# Substitutions in a minibinder against adenylyl-sulfate kinase

The target is adenylyl-sulfate kinase from Verrucomicrobium.

Target sequence: MTACSSCPPPSAHSSQPVYWFYGRSGAGKTTLLWEVAARLEERGRKVFCLDGDELRRGLCRDLGFTEEHRNENHRRAAEVAGLAAQQGLTVLVATMAPRAAYRDAVAAVLGQRLRWFYVNASLETCCRRDPKGLYQRPSGAGHPQDVPFEPPAGEHLHVTLNTEETSIASCVAIALEQIAREECSADGVEVSP

Starting binder sequence: QKDFDFSDEEFEKDFKEQFPDFDEGIIKIFLKLYKTLKKYSGSSKTAYDRAISFMREYKKKVS

A model of the two together, with the target as the first chain:
Amino acid sequence: MTACSSCPPPSAHSSQPVYWFYGRSGAGKTTLLWEVAARLEERGRKVFCLDGDELRRGLCRDLGFTEEHRNENHRRAAEVAGLAAQQGLTVLVATMAPRAAYRDAVAAVLGQRLRWFYVNASLETCCRRDPKGLYQRPSGAGHPQDVPFEPPAGEHLHVTLNTEETSIASCVAIALEQIAREECSADGVEVSP
Amino acid sequence: QKDFDFSDEEFEKDFKEQFPDFDEGIIKIFLKLYKTLKKYSGSSKTAYDRAISFMREYKKKVS
């Protein structure tokens, strides 16, 4: 007996996923995003990437750093990501997303397409790395702590990537393994080895 | 027929003419999308048509 002849093909109804890397400035989000993207392309995936600095220079260049503007920044990024996913692209996004409210705004737009990666490193480590020099700015002038970072509290399913304790290569491998699982689950197959 | 092998500046001008309400920053993201779609489809015309469709949908969401 055939399982289901009326079911749509998995790719026709599978969300093209949007994988969103968030965490403190200096945690390693951009590095992880580009390394994961490169590996996905090597595997024949069609990838589209959005980075927070790029958003600030482009899509969101009219936006400042007020609460309302930061929320709109994330909303716009989510809208573009969702539309790109509808074009058949696997979308990777990296932003700080420091407030739960910003993460909620992203989830409201993306719904079931959304998969979170929390890129975790201590504030001390992020300040020491400071690859963009942002922690050298005065308070109120774009300092990463101008908005306190609210760690995830379970409101959204996520995978944590601990860049302080785990090499970048290992974090990339964890992310890729999770992405492979999401593709398998999206097809409705829960086969354990 | 003619391949749409435009320079970045030519695409930005074209996109701005069709979507005058979008500033340069928004147009640059759409150009990035076009380049991505062209890379994977191998067809400038297909990539252009899909990028224009995307821009129309985005406009509806920000109206």
């Amino acid at each position: 007996m055939t399982a289901c002849s009326s079911c749509p093909p998995p790719s026709a109804h599978s969300s093209q996923p949007v994988y969103w890397f968030y965490g403190r400035s200096g945690a390693g989000k951009t590095t992880l995003l580009w390394e994961v993207a490169a590996r996905l392309e090597e595997r024949g995936r069609k990838v589209f990437c959005l980075d927070g600095d790029e958003l600030r220079r482009g899509l969101c260049r009219d936006l400042g750093f007020t609460e309302e503007h930061r929320n709109e920044n994330h909303r716009r990024a989510a809208e573009v990501a969702g539309l790109a996913a509808q074009q058949g692209l696997t979308v990777l996004v990296a932003t700080m997303a420091p407030r739960a409210a910003y993460r909620d705004a992203v989830a409201a737009v993306l719904g079931q397409r959304l998969r979170w990666f929390y890129v975790n490193a201590s504030l001390e480590t992020c300040c020491r790395r400071d690859p963009k020099g942002l922690y050298q700015r005065p308070s109120g002038a774009g300092h990463p702590q101008d908005v306190p970072f609210e760690p995830p509290a379970g409101e959204h399913l996520h995978v944590t990537l601990n860049t302080e304790e785990t090499s970048i290569a290992s974090c990339v491998a964890i992310a890729l393994e999770q992405i492979a699982r999401e593709e398998c689950s999206a097809d409705g197959v829960e086969v354990s080895p | 027929q003619k391949d749409f092998d435009f320079s970045d500046e030519e695409f930005e001008k074209d996109f701005k003419e069709q979507f005058p309400d979008f500033d340069e920053g928004i147009i640059k993201i759409f150009l990035k999308l076009y380049k991505t779609l062209k890379k994977y489809s191998g067809s400038s015309k297909t990539a252009y048509d899909r990028a224009i469709s995307f821009m129309r949908e985005y406009k509806k969401k920000v109206s």

All structures and binding outcomes here are computed predictions, and none has been checked by experiment.

## Binder isoleucine 29 to alanine, tyrosine 40 to phenylalanine

This mutant is predicted to weaken binding greatly, so the starting design remains the parent sequence. In the binder's second helix, Ile29 rests against target Glu54 and Leu59, whereas alanine only grazes Leu59. Phe40 keeps the ring's packing but lacks the hydroxyl, losing hydrogen bonds to target Glu41 and the Val47 backbone. Either loss could be responsible.

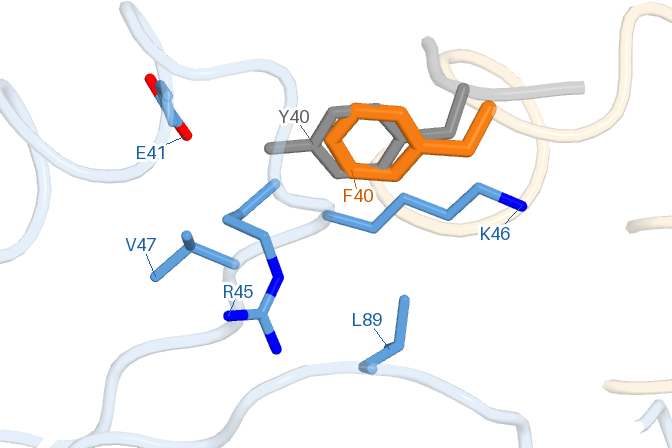
Binder tyrosine 40 to phenylalanine beside target Glu41, Lys46, Val47 and Leu89, with the old side chain gray, the new one orange and target residues blue. In every panel, a dashed line is a polar contact in that particular model; a bond that most other predictions lack is treated as absent in the text.

## Binder leucine 33 to isoleucine, lysine 61 to histidine

Predicted binding is essentially unchanged, and the parent sequence stays. Ile33 meets target Phe48 as leucine does. In the third helix, His61 replaces a salt bridge to target Glu79 with a hydrogen bond, gains a backbone hydrogen bond with target Arg75 and leaves Leu83. These exchanges may roughly cancel.

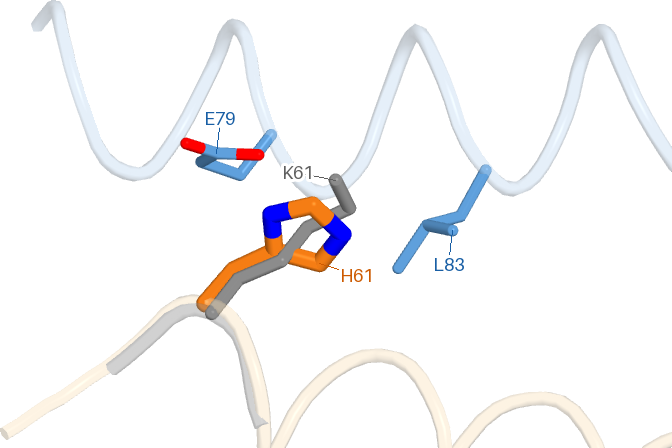
Binder lysine 61 to histidine, with target Glu79 and Leu83.

## Binder isoleucine 26 to lysine, tyrosine 58 to phenylalanine

The predicted effect is positive, and this mutant becomes the parent sequence. Phe58, in the third helix, retains target Leu59, Val80 and Leu83 while trading Glu79 for Arg76. A ring without a hydroxyl may suit this largely nonpolar patch. Lys26 gives up packing on target Leu59 and sits near the like-charged Arg76, which makes it the less obvious contributor, although neither substitution is tested alone.

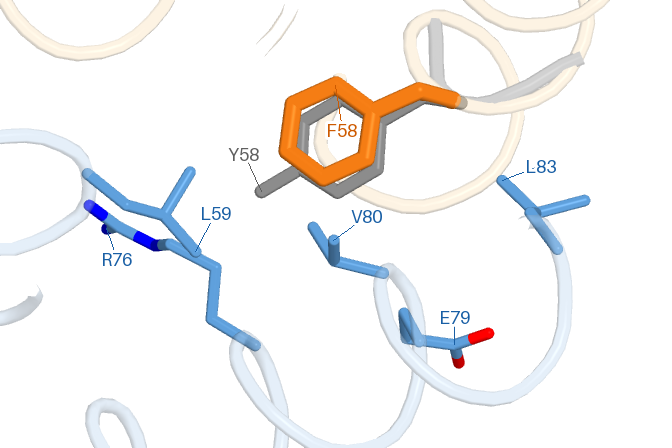
Binder tyrosine 58 to phenylalanine, with target Leu59, Arg76, Glu79, Val80 and Leu83.

## Binder lysine 32 to alanine, leucine 37 to phenylalanine

The pair is predicted to weaken binding and is set aside. Lys32, in the second helix, lays its chain against target Phe48, forms a salt bridge with Glu54 and hydrogen-bonds to the Cys49 backbone. Alanine keeps only a faint touch on Phe48. Phe37 adds target Gln87 to the existing Leu89 contact, apparently without compensating.

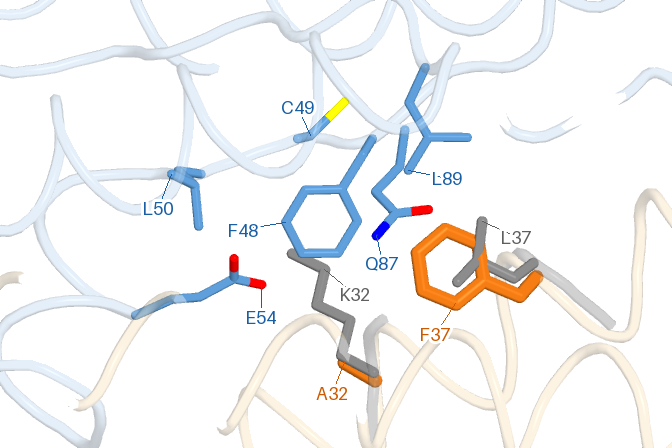
Binder lysine 32 to alanine and leucine 37 to phenylalanine, with target Phe48, Cys49, Glu54, Gln87 and Leu89.

## Binder glycine 25 to lysine, lysine 32 to isoleucine

Weaker binding is predicted, leaving the parent sequence in place. Ile32 cannot make lysine's polar bonds and scarcely reaches target Phe48. Lys25 packs against target Arg61, bringing positive charges together, and that arginine's salt bridge shifts from binder Glu24 to Asp23. Both substitutions plausibly carry a cost.

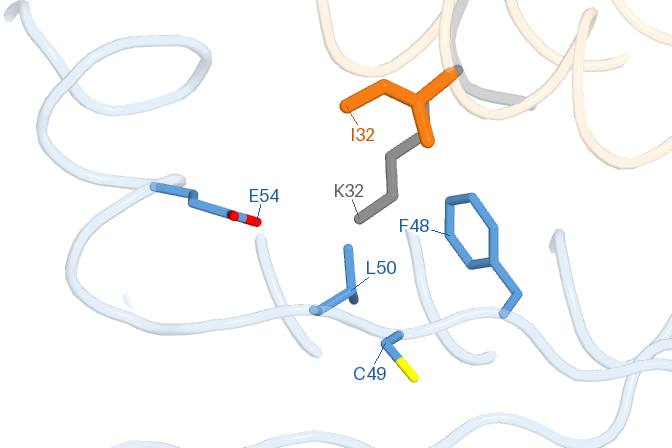
Binder lysine 32 to isoleucine, with target Phe48, Cys49, Leu50 and Glu54.

## Binder aspartate 23 to lysine, glutamate 57 to phenylalanine

Here the predicted effect is negative, and neither substitution is kept. Lys23, in a loop, removes a like-charge pairing with target Asp62 but finds no lasting partner. Phe57 lies on target Leu83, as glutamate already does. The cost may arise nearby, where binder Glu24 loses its salt bridge to target Arg61 and binder Phe58 leaves target Arg76.

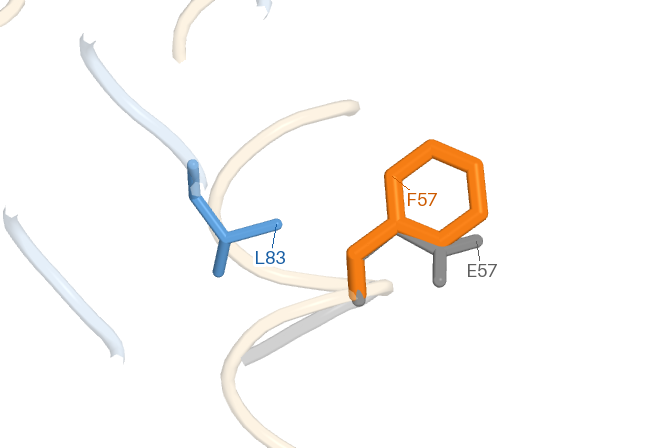
Binder glutamate 57 to phenylalanine, with target Leu83.

## Binder isoleucine 29 to lysine, glutamate 57 to glutamine

Predicted binding falls sharply, and the mutant is dropped. It cannot be placed reliably on the target, so its contacts are unknown. In the parent sequence, Ile29 lightly touches target Leu50, Leu59 and Val80. A charge among these nonpolar residues could be costly, though a role for Gln57 cannot be excluded.

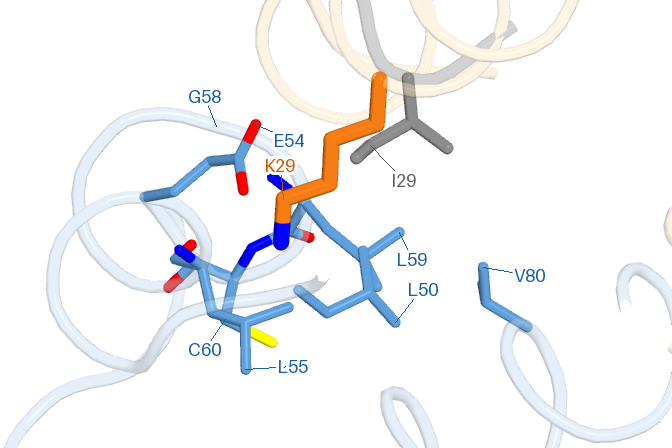
Binder isoleucine 29 to lysine, overlaid on the parent sequence's pose, with target Leu50, Glu54, Leu59 and Val80.

## Binder threonine 36 to serine, glutamate 57 to leucine

The predicted effect is strongly negative, so the parent sequence stands. Thr36, in the second helix, packs against target Phe48 and Leu89. Serine, a methyl group smaller, merely brushes Val47 and Phe48, suggesting that the methyl fills useful space. Leu57 preserves the contact with target Leu83, while binder Phe54 and Phe58 lose target Ala84 and Arg76, respectively.

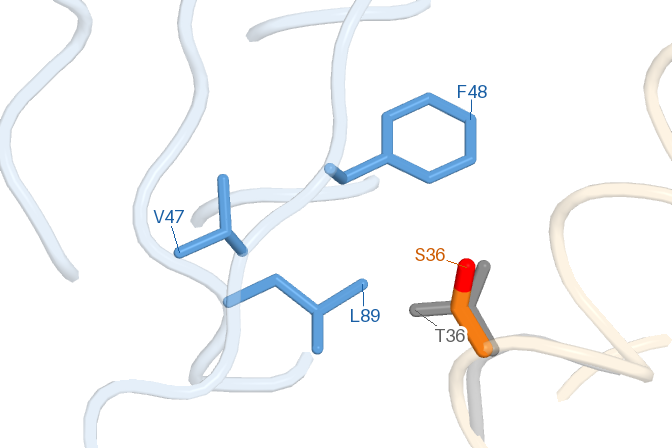
Binder threonine 36 to serine, with target Val47, Phe48 and Leu89.

## Binder lysine 32 to valine, arginine 50 to tryptophan

This combination is predicted to weaken binding severely and is discarded. Like alanine and isoleucine, Val32 forfeits the bonds to target Glu54 and Cys49. Trp50, in the third helix, engages target Gln87 as faintly as arginine does. Binder Phe58 also slips from target Arg76 and Leu83, which may deepen the loss.

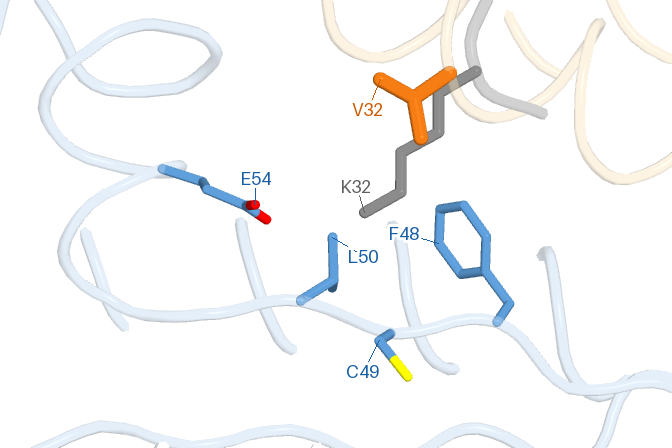
Binder lysine 32 to valine, with target Phe48, Cys49, Leu50 and Glu54.

## Binder phenylalanine 54 to tyrosine, glutamate 57 to tyrosine

Much weaker binding is predicted, and the parent sequence is retained. Tyr54, in the third helix, leaves target Val80 and Ala84 for Pro9 and a hydrogen bond with Gln87. Tyr57 reaches target Pro8 and Pro9, and both rings touch Leu83. Binder Lys61 meanwhile loses target Leu83 and its salt bridge to Glu79. The new contacts seem a poor exchange for the old.

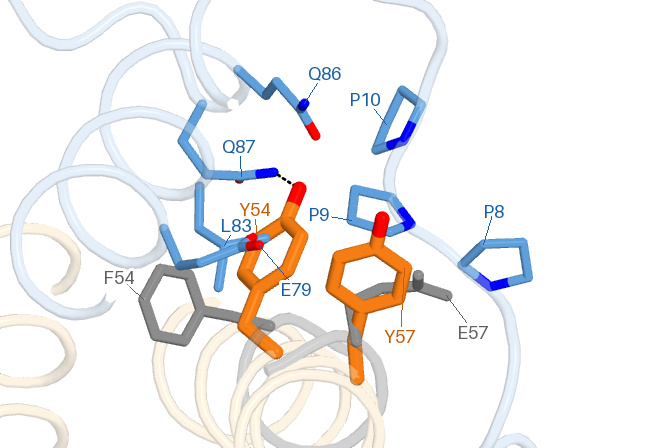
Binder phenylalanine 54 to tyrosine and glutamate 57 to tyrosine, with target Pro8, Pro9, Glu79, Leu83 and Gln87.

## Binder leucine 33 to methionine, phenylalanine 54 to valine

These substitutions are predicted to strengthen binding, and both enter the parent sequence. Val54 packs on target Leu83 and Gln87, releasing Val80 and Ala84. The flexible Met33 keeps target Phe48 and takes over Ala84, perhaps using room freed by the ring. Binder Arg50 and Phe58 also gain packing on target Gln87 and Glu79, respectively. The credit belongs to the pair.

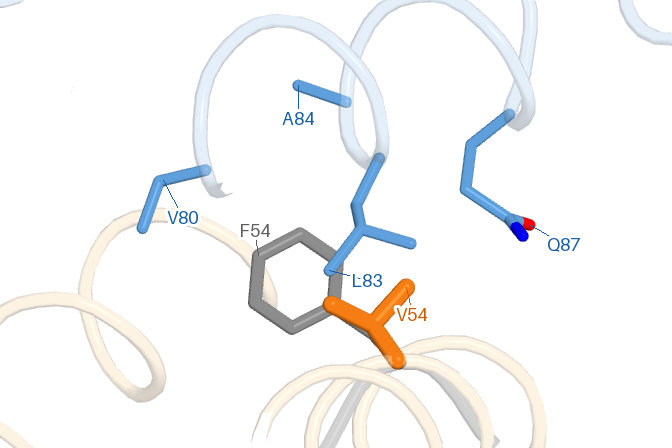
Binder phenylalanine 54 to valine, with target Val80, Leu83, Ala84 and Gln87.

## Binder tyrosine 40 to leucine, phenylalanine 58 to isoleucine

A large negative effect is predicted, and neither substitution is carried forward. Leu40 packs on target Lys46, Gly88 and Leu89 but, like phenylalanine, cannot hydrogen-bond to Glu41 or Val47 through its side chain. The shorter Ile58 misses target Leu59 and Arg76, and binder Glu24 loses its salt bridge to target Arg61. Lost polar bonds and reduced reach probably both contribute.

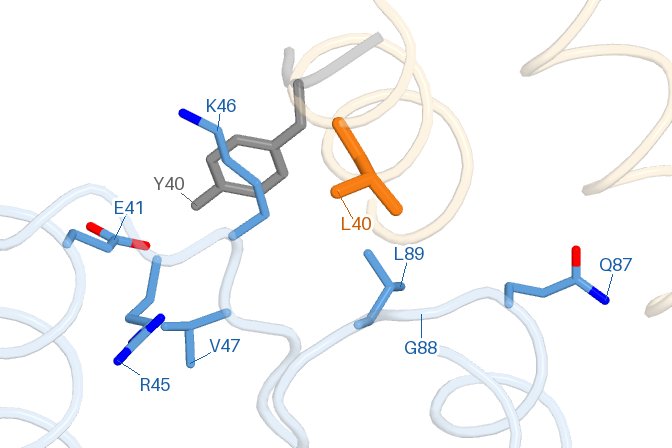
Binder tyrosine 40 to leucine, with target Glu41, Lys46, Val47, Gly88 and Leu89.

## Binder lysine 39 to glutamine, phenylalanine 58 to tyrosine

The mutant is predicted to weaken binding and does not replace the parent sequence. Neutral Gln39, in the second helix, loses the salt bridge to target Glu41, and binder Tyr40's hydrogen bond to that residue also disappears. The restored Tyr58 lacks contact with target Leu59 and Arg76. This fits a preference for phenylalanine, though the lost charge could equally explain the result.

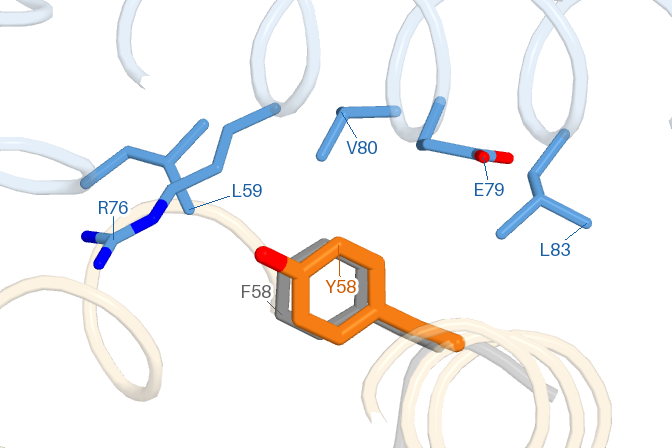
Binder phenylalanine 58 to tyrosine, with target Leu59, Arg76, Glu79, Val80 and Leu83.

## Binder methionine 55 to alanine, valine 62 to isoleucine

The predicted effect is neutral, so the parent sequence is kept. Neither methionine nor alanine at position 55 touches the target consistently. Near the binder's tail, Val62 skims target Arg75, and isoleucine adds only a glancing contact with Arg76. Both positions appear peripheral.

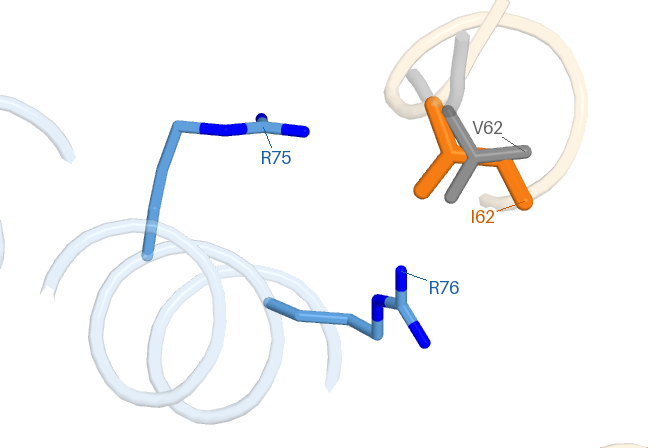
Binder valine 62 to isoleucine, with target Arg75 and Arg76.

## Binder lysine 39 to arginine, phenylalanine 58 to tryptophan

Binding is predicted to weaken, and the mutant is not adopted. Arg39 preserves the salt bridge to target Glu41, and Trp58 meets the same target residues as phenylalanine. The contacts leave the decline unexplained, although the larger side chains may fit less comfortably.

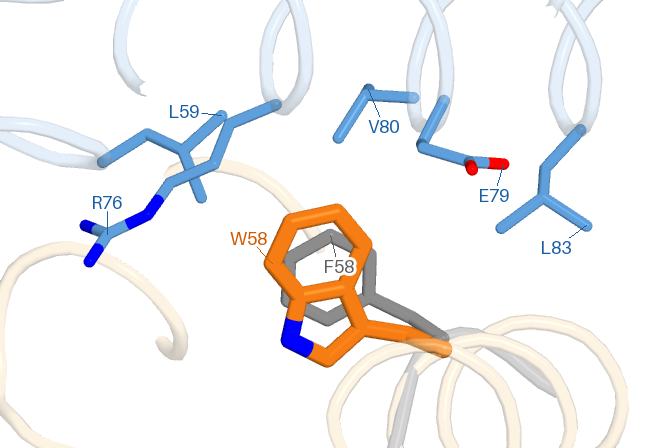
Binder phenylalanine 58 to tryptophan, with target Leu59, Arg76, Glu79, Val80 and Leu83.

## The resulting design and the target's preferences

The best design combines isoleucine 26 to lysine, leucine 33 to methionine, phenylalanine 54 to valine and tyrosine 58 to phenylalanine. Its interface is modelled with confidence, and it is predicted to bind far better than the starting design.

Final binder sequence: QKDFDFSDEEFEKDFKEQFPDFDEGKIKIFLKMYKTLKKYSGSSKTAYDRAISVMREFKKKVS

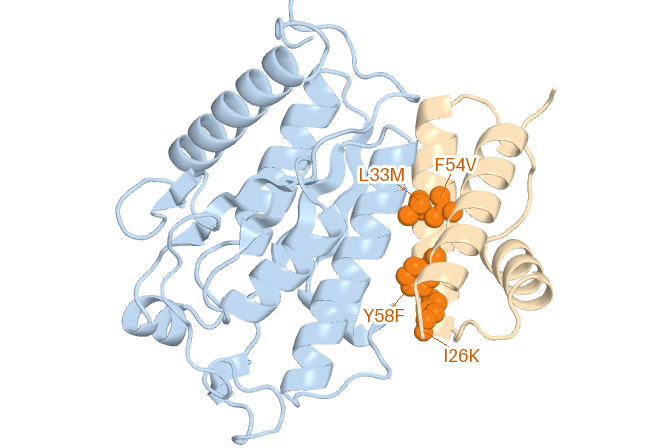
The whole final complex, with the target pale blue, the binder pale orange and side chains that differ from the start as orange spheres.

Because substitutions come in pairs, preferences at single positions are inferences. Along the binder's second helix, the predictions favor nonpolar packing flanked by polar anchors. Ile29 lies on target Leu50, Met33 spans target Phe48 and Ala84, and Thr36 meets target Phe48 and Leu89. Binder Lys32 supplies a long, positive side chain for target Glu54 and the Cys49 backbone. Binder Tyr40 offers a hydroxyl to target Glu41 and the Val47 backbone, with binder Lys39 also pairing with Glu41.

Along the third helix, the predictions favor a compact Val54, together with Met33, and a phenylalanine at 58 covering target Leu59, Val80 and Leu83. Binder position 61 appears to accept either lysine or histidine opposite target Glu79, and positions 55 and 62 tolerate the changes tried.

The predictions argue against nonpolar replacements for binder Lys32 or Tyr40, alanine or lysine at 29, serine at 36, and tyrosine, isoleucine or tryptophan at 58. Every mutant that replaces binder Glu57 also fares worse, so it is best retained even though its own contribution is unresolved.